# A nanobody against a HicB family antitoxin

Target, a type II toxin-antitoxin system HicB family antitoxin from Gammaproteobacteria: MYDYAIRFEQDDSTPGVAVFCRDLPELNSYGDDKAHAIGEAVDAIESTLSLYVDQRREIPAASQAQPGERVIHLPAVTVAKIALWNEMVRRDMRKADLCRLLGIAQTQGDRLVDFLHNTKMEAMENALSALGLRLSVNIEAA

Starting nanobody: EVQLVESGGGLVQAGGSLRLSCVASGITIKNSEMAWYRQPPGNERDWVATIVLKFKTYADSVKGRFTVSRDNAKNTLYLQMNSLEPEDTATYYCWDFKARIWGQGTLVTVSS

Predicted complex (target, then binder):
Amino acid sequence: MYDYAIRFEQDDSTPGVAVFCRDLPELNSYGDDKAHAIGEAVDAIESTLSLYVDQRREIPAASQAQPGERVIHLPAVTVAKIALWNEMVRRDMRKADLCRLLGIAQTQGDRLVDFLHNTKMEAMENALSALGLRLSVNIEAA
Amino acid sequence: EVQLVESGGGLVQAGGSLRLSCVASGITIKNSEMAWYRQPPGNERDWVATIVLKFKTYADSVKGRFTVSRDNAKNTLYLQMNSLEPEDTATYYCWDFKARIWGQGTLVTVSS
Repeated sequence: MYDYAIRFEQDDSTPGVAVFCRDLPELNSYGDDKAHAIGEAVDAIESTLSLYVDQRREIPAASQAQPGERVIHLPAVTVAKIALWNEMVRRDMRKADLCRLLGIAQTQGDRLVDFLHNTKMEAMENALSALGLRLSVNIEAA
Repeated sequence: EVQLVESGGGLVQAGGSLRLSCVASGITIKNSEMAWYRQPPGNERDWVATIVLKFKTYADSVKGRFTVSRDNAKNTLYLQMNSLEPEDTATYYCWDFKARIWGQGTLVTVSS
């Protein structure tokens, strides 16, 4: 659903490894090597998603990984934020509308779709429930 | 203090060219992930181009017409815009993904 696949590019003339994502063409990141770049990938994705919120764009679902790509698993809270944001976009709901629905301050509502803020899962469940959505959790082998 | 300052915008005829500059201070942009965005009048900001290391990516609407580049010695990001169309009229911003900052913007107006 939102397990984005990344690919790596390296040029012999330039140190480091660049990261790209087919589903998020705005995403670019880099590391000293693949392991470093993978370690930075969640932050890079979350930074890119924050720009989708700024632009009021729906966040695309992840495509199936192609050979040579690495699948990045996002934190569950991040996935909940994507679901909340995309539902707001589909309903043409502004952050202020969400705040009124939940009876919360603007700052608290902003945090619910702020990919750069550490948000409690309980807050995400409450917000999604107010939009008629239910979180279901599945645990899988890594 | 980290700052990004765009310049080089102006009025240009359709089919013309402009080169935008984004001078960084307080950070070194060598190898960093940076991008150009634009905001047409009355609309949201749209992604234009991204550079990381030497790799460059472009929005479909500007591919083949725009080129992003960087001069590490001058700590400056560039956007070369060719074959400009009225639809390219916008305020252009540079963005640094790590510092998460915008410049102030530079206005480009393309007349028919």

The site spanned a strand surface around the target's Phe20, Asn28 and Tyr30, a loop carrying Asp11 and Thr14, and a helical face bearing Ser47 and Leu51. The nanobody's CDR2 covered the strands and loop, while CDR3 and framework residues met the helix. Numbering runs sequentially along each chain, without an antibody scheme. Nothing here was measured: all structures and effects on binding are computed predictions.

## CDR2 over the strands

T50H scored below the starting design. The binder's Thr50 had packed against the target's Asn28, and with histidine no reliable binding pose emerged. An imidazole ring may have been too bulky for this spot.

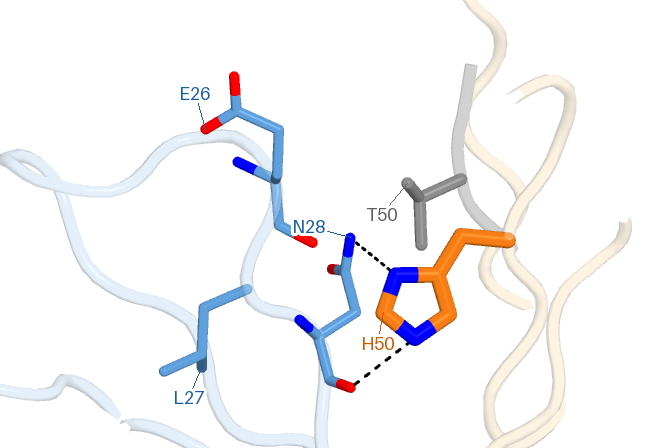
T50H near the target's Glu26, Leu27 and Asn28, with the old side chain gray, the new one orange and target residues blue. In every panel, a dashed line is a polar contact in that particular model; the description keeps to bonds found in a majority of the models.

T57S scored level with the starting design and was not kept. Thr57 in CDR2 had rested on the target's Phe20 and hydrogen-bonded to Asn28, whereas serine only grazed them. Those contacts apparently contributed little.

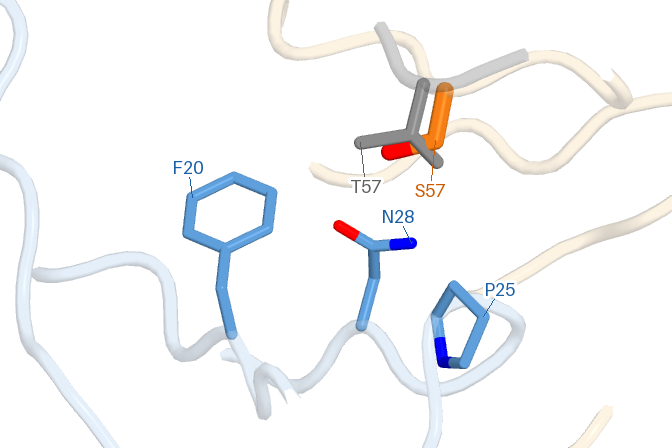
T57S beside the target's Phe20, Pro25 and Asn28.

The pair T50V + T57L scored below the starting design, and its placement was uncertain. Both mutations removed a hydroxyl near the target's Asn28. Valine is about the size of threonine, so polarity may have mattered, although the larger leucine could equally have been responsible.

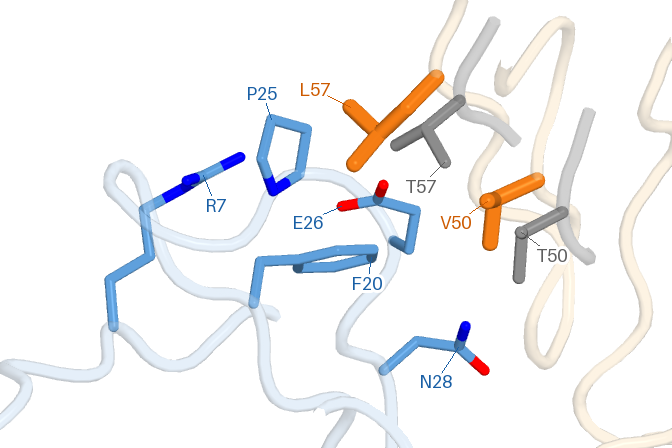
T50V + T57L among the target's Phe20, Pro25, Glu26 and Asn28.

## The helix and the Asp11 loop

With R100M, the design scored below the starting nanobody. Arg100 in CDR3 had hydrogen-bonded to the target's Ser47 and lain against Leu116. Methionine offered a long, flexible chain without the charged, hydrogen-bonding tip, and the absence of a convincing pose suggested that the tip mattered.

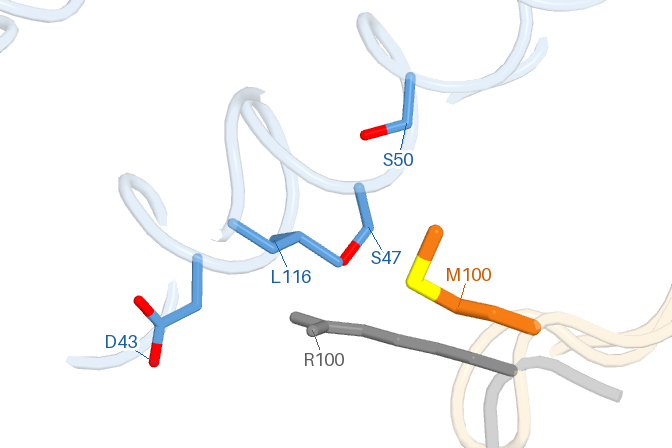
R100M near the target's Asp43, Ser47, Ser50 and Leu116.

K54S + F55N also scored below the starting design, with no dependable pose. In CDR2, Lys54 had formed a salt bridge with the target's Asp11 and a hydrogen bond to Ser13, while Phe55 covered Glu9, Gln10, Ala18 and Phe20. Two small polar residues probably buried too little of this surface.

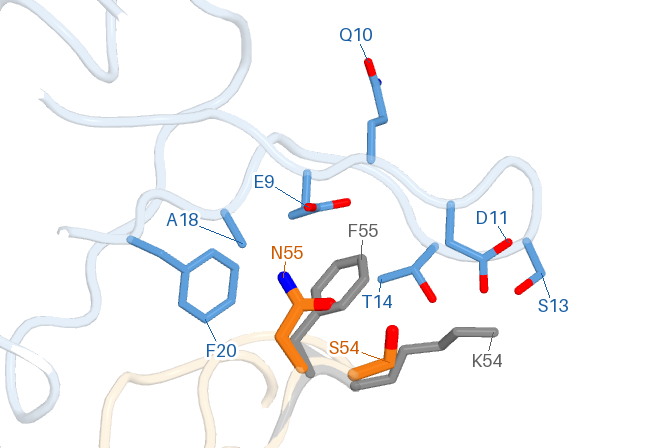
K54S + F55N, laid onto the earlier pose, with the target's Asp11, Ser13, Ala18 and Phe20.

F55W + F97L scored above the starting nanobody and became the best design so far. Trp55 kept the partners of Phe55, and its broader ring plausibly covered the target's Ala18 and Phe20 more fully. In CDR3, Leu97 lay against the target's Ser47, whereas Phe97 had touched Leu51. The two contributions could not be separated.

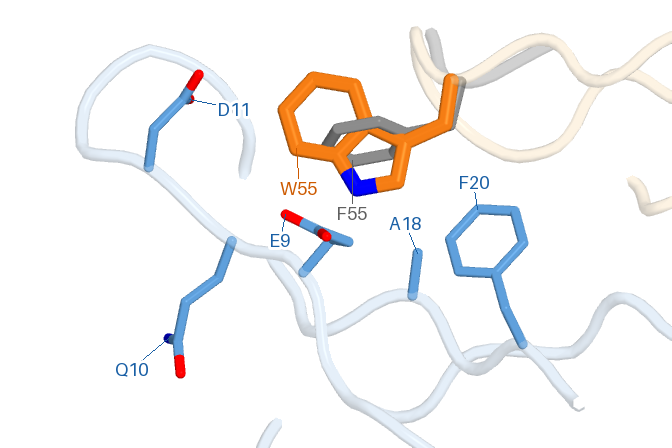
F55W against the target's Glu9, Gln10, Asp11, Ala18 and Phe20.

## CDR1 and CDR2 around Tyr30

N31Y + V52T + L53I + T57P scored far below the best design so far and could not be placed with confidence. The binder's Asn31, Val52 and Leu53 had all touched the target's Tyr30, and Thr57 had touched Phe20. Added bulk, a hydroxyl in a nonpolar contact, altered branching or proline's backbone constraint could each have disturbed the fit.

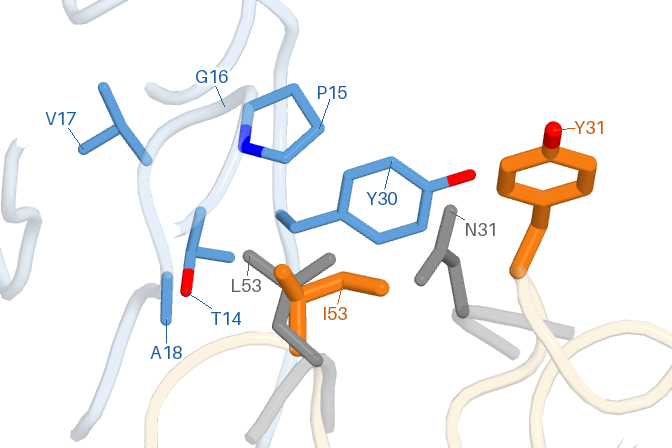
N31Y and L53I, laid onto the earlier pose, near the target's Thr14, Gly16, Ala18 and Tyr30.

E33T + L53K + T57S + L97F scored above the best design so far, and all four mutations were carried forward. In CDR1, Glu33 had hydrogen-bonded to the backbone of the target's Tyr30; the shorter Thr33 bonded to that of Asn28. Lys53 retained leucine's contacts with the target's Thr14 and Tyr30 but left Gly16 and Ala18. Ser57 exchanged packing on the target's Phe20 for a hydrogen bond to Asn28, and the restored Phe97 returned to Leu51.

Elsewhere, the binder's Thr50 gained a hydrogen bond to the backbone of the target's Glu26, and Val52 lost touch with Phe20. Replacing an acid with a base may have suited this acidic target, but no single mutation could be credited.

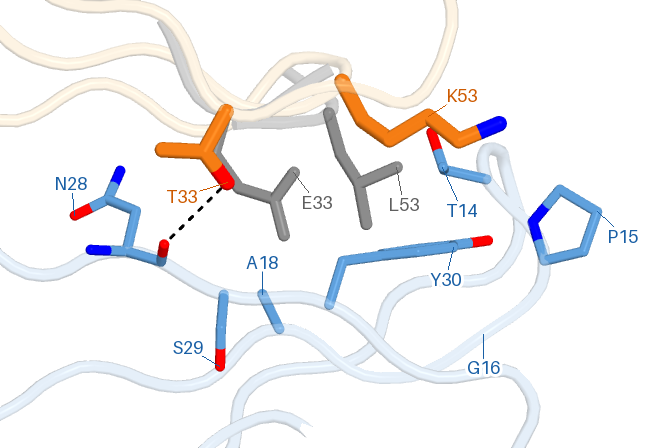
E33T and L53K with the target's Thr14, Asn28, Ser29 and Tyr30.

## Charged and aromatic contacts at the loop and helix

K54R + R100H scored far below the best design so far. Lys54 had paired with the target's Asp11 and Arg100 had bonded to Ser47, but the variant had no credible pose. Arginine kept the charge at position 54 in a bulkier form, while histidine shortened and largely neutralized position 100. The latter echoed R100M, though either change could have hurt.

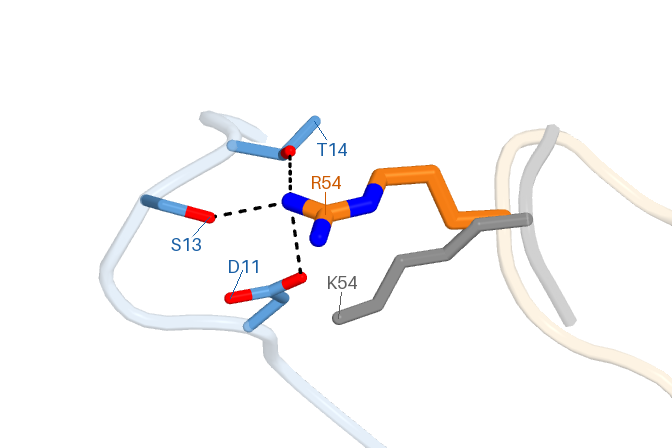
K54R beside the target's Asp11, Ser13 and Thr14.

W55F + F97W likewise scored far below the best design so far, leaving the binding mode unresolved. Trp55 had by then spread across the target's Gln10, Thr14, Ala18, Phe20 and Tyr30, and Phe97 sat on Leu51. The smaller ring may have underfilled the first patch, or the larger one crowded the helix. Phe55 had been tolerated in the starting design, so it was not inherently incompatible.

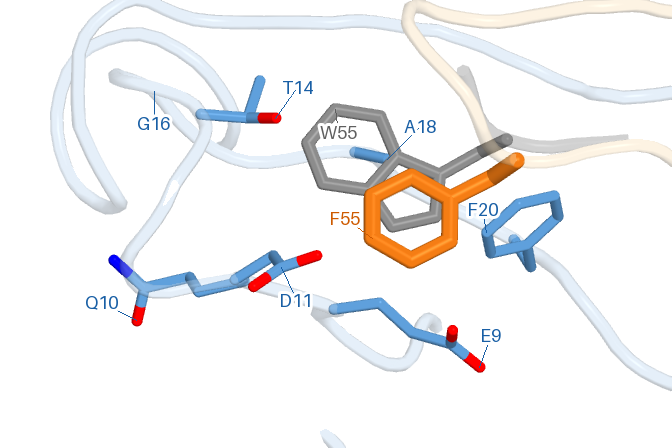
W55F among the target's Gln10, Thr14, Ala18 and Phe20.

The CDR2 pair I51V + K54V scored above the best design so far and replaced it. Position 51 merely brushed the target's Asn28 with either side chain. Val54 gave up lysine's salt bridge to the target's Asp11 and hydrogen bond to Ser13, and packed against Asp11 and Thr14. The salt bridge was thus dispensable here, perhaps because exposed ion pairs must compete with water.

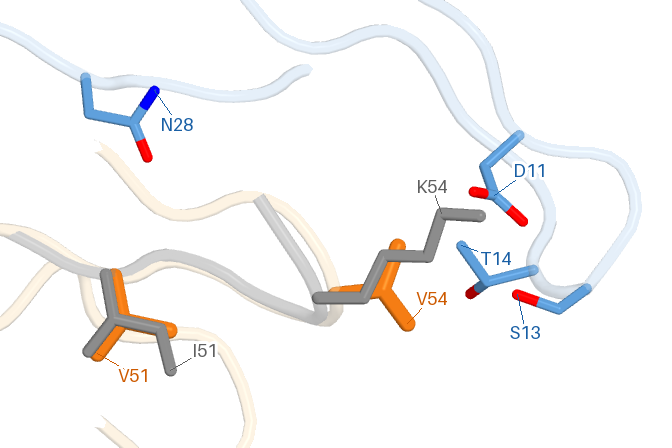
I51V + K54V with the target's Asp11, Ser13, Thr14 and Asn28.

## The Asn28 and Tyr30 surface and nearby CDR1

T50M + K53F scored far below the best design so far, and no trustworthy pose was found. Thr50 had touched the target's Asn28 and bonded to the Glu26 backbone, while Lys53 lay on Tyr30. Both replacements were nonpolar, and methionine, like histidine earlier, may have outgrown the space at position 50.

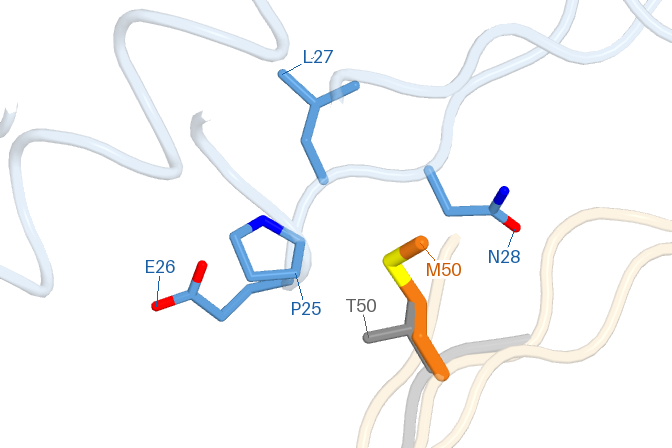
T50M, laid onto the earlier pose, near the target's Pro25, Glu26, Leu27 and Asn28.

S32A scored above the best design so far and was retained. Neither serine nor alanine at this CDR1 position touched the target consistently, so local contacts did not explain the gain. However, the binder's Lys53 acquired a hydrogen bond to the target's Thr14, and the Phe97 backbone acquired one to Ser47, suggesting an indirect adjustment of the loops.

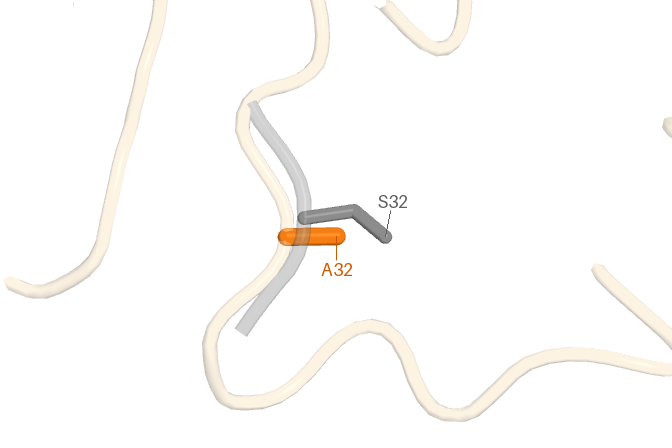
S32A, with no target residue close enough to be drawn.

## The Asp43 and Thr14 edges

R100F scored below the best design so far. Arg100 had by then formed a salt bridge with the target's Asp43 and hydrogen bonds to its backbone and to Ser47, besides touching Leu116. Phenylalanine packed on the target's Ser47, Ser50 and Leu116 but made none of those polar bonds. As with methionine, nonpolar bulk seemed a poor substitute.

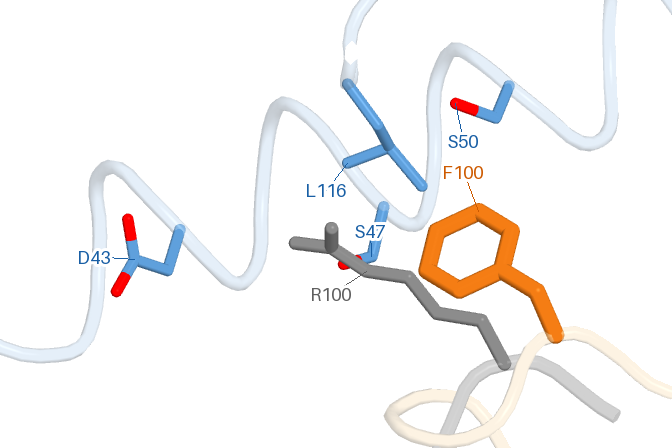
R100F among the target's Asp43, Ser47, Ser50 and Leu116.

V51I + K53I scored below the best design so far. Ile53 still packed on the target's Thr14 and Tyr30 but lacked lysine's hydrogen bonds to them, a plausible cause. Ile51 made no steady contact, where valine had skimmed the target's Asn28. Farther away, the binder's Phe97 regained the target's Leu51, while Lys98 lost a salt bridge to Glu40.

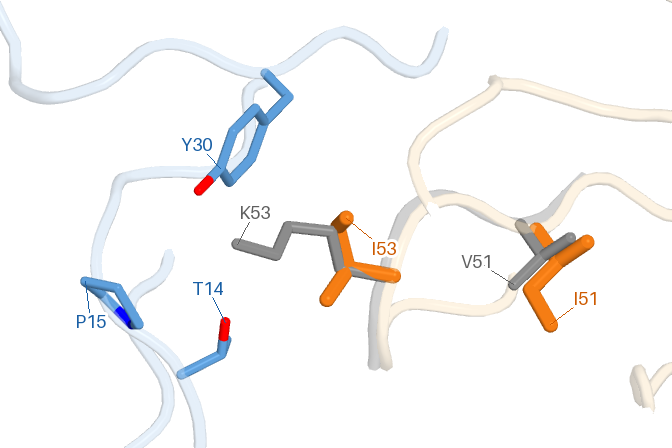
V51I + K53I near the target's Thr14, Pro15 and Tyr30.

## The interface as a whole

The best design overall carried S32A + E33T + I51V + L53K + K54V + F55W + T57S. It scored far above the start, and its predicted interface was moderately confident.

Its sequence: EVQLVESGGGLVQAGGSLRLSCVASGITIKNATMAWYRQPPGNERDWVATVVKVWKSYADSVKGRFTVSRDNAKNTLYLQMNSLEPEDTATYYCWDFKARIWGQGTLVTVSS

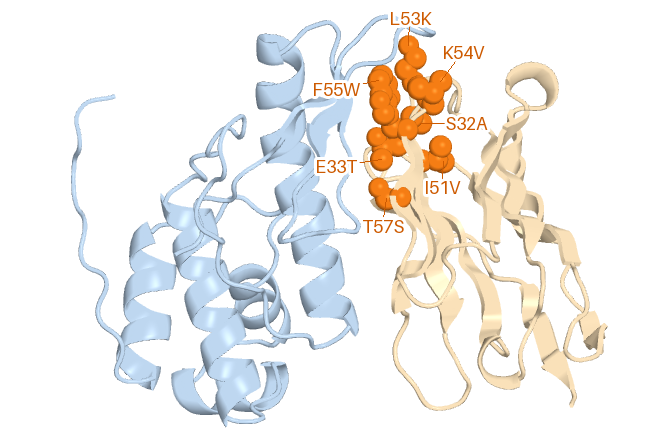
The whole final complex, with the target pale blue, the binder pale orange and side chains that differ from the start as orange spheres.

In CDR2, the predictions favored a broad aromatic residue, Trp55, over the target's Ala18, Phe20 and Tyr30, and a compact Val54 against Asp11 and Thr14. They also favored Lys53 hydrogen-bonding to the target's Thr14 and Tyr30, and a small, polar Thr50 beside Glu26 and Asn28. These preferences rested largely on combined mutations. In CDR1, alanine was preferred to serine at position 32, despite making no steady contact.

At the helix, the clearest preference was for the binder's Arg100, reaching the target's Asp43 and Ser47. The binder's Lys98 paired with the target's Glu40, and Tyr37, Trp95 and Trp102 covered Leu51, although none of these was varied. The predictions argued against bulk at binder position 50, replacing Arg100 with an uncharged residue and, more tentatively, shrinking Trp55, enlarging Phe97 or making position 53 nonpolar again.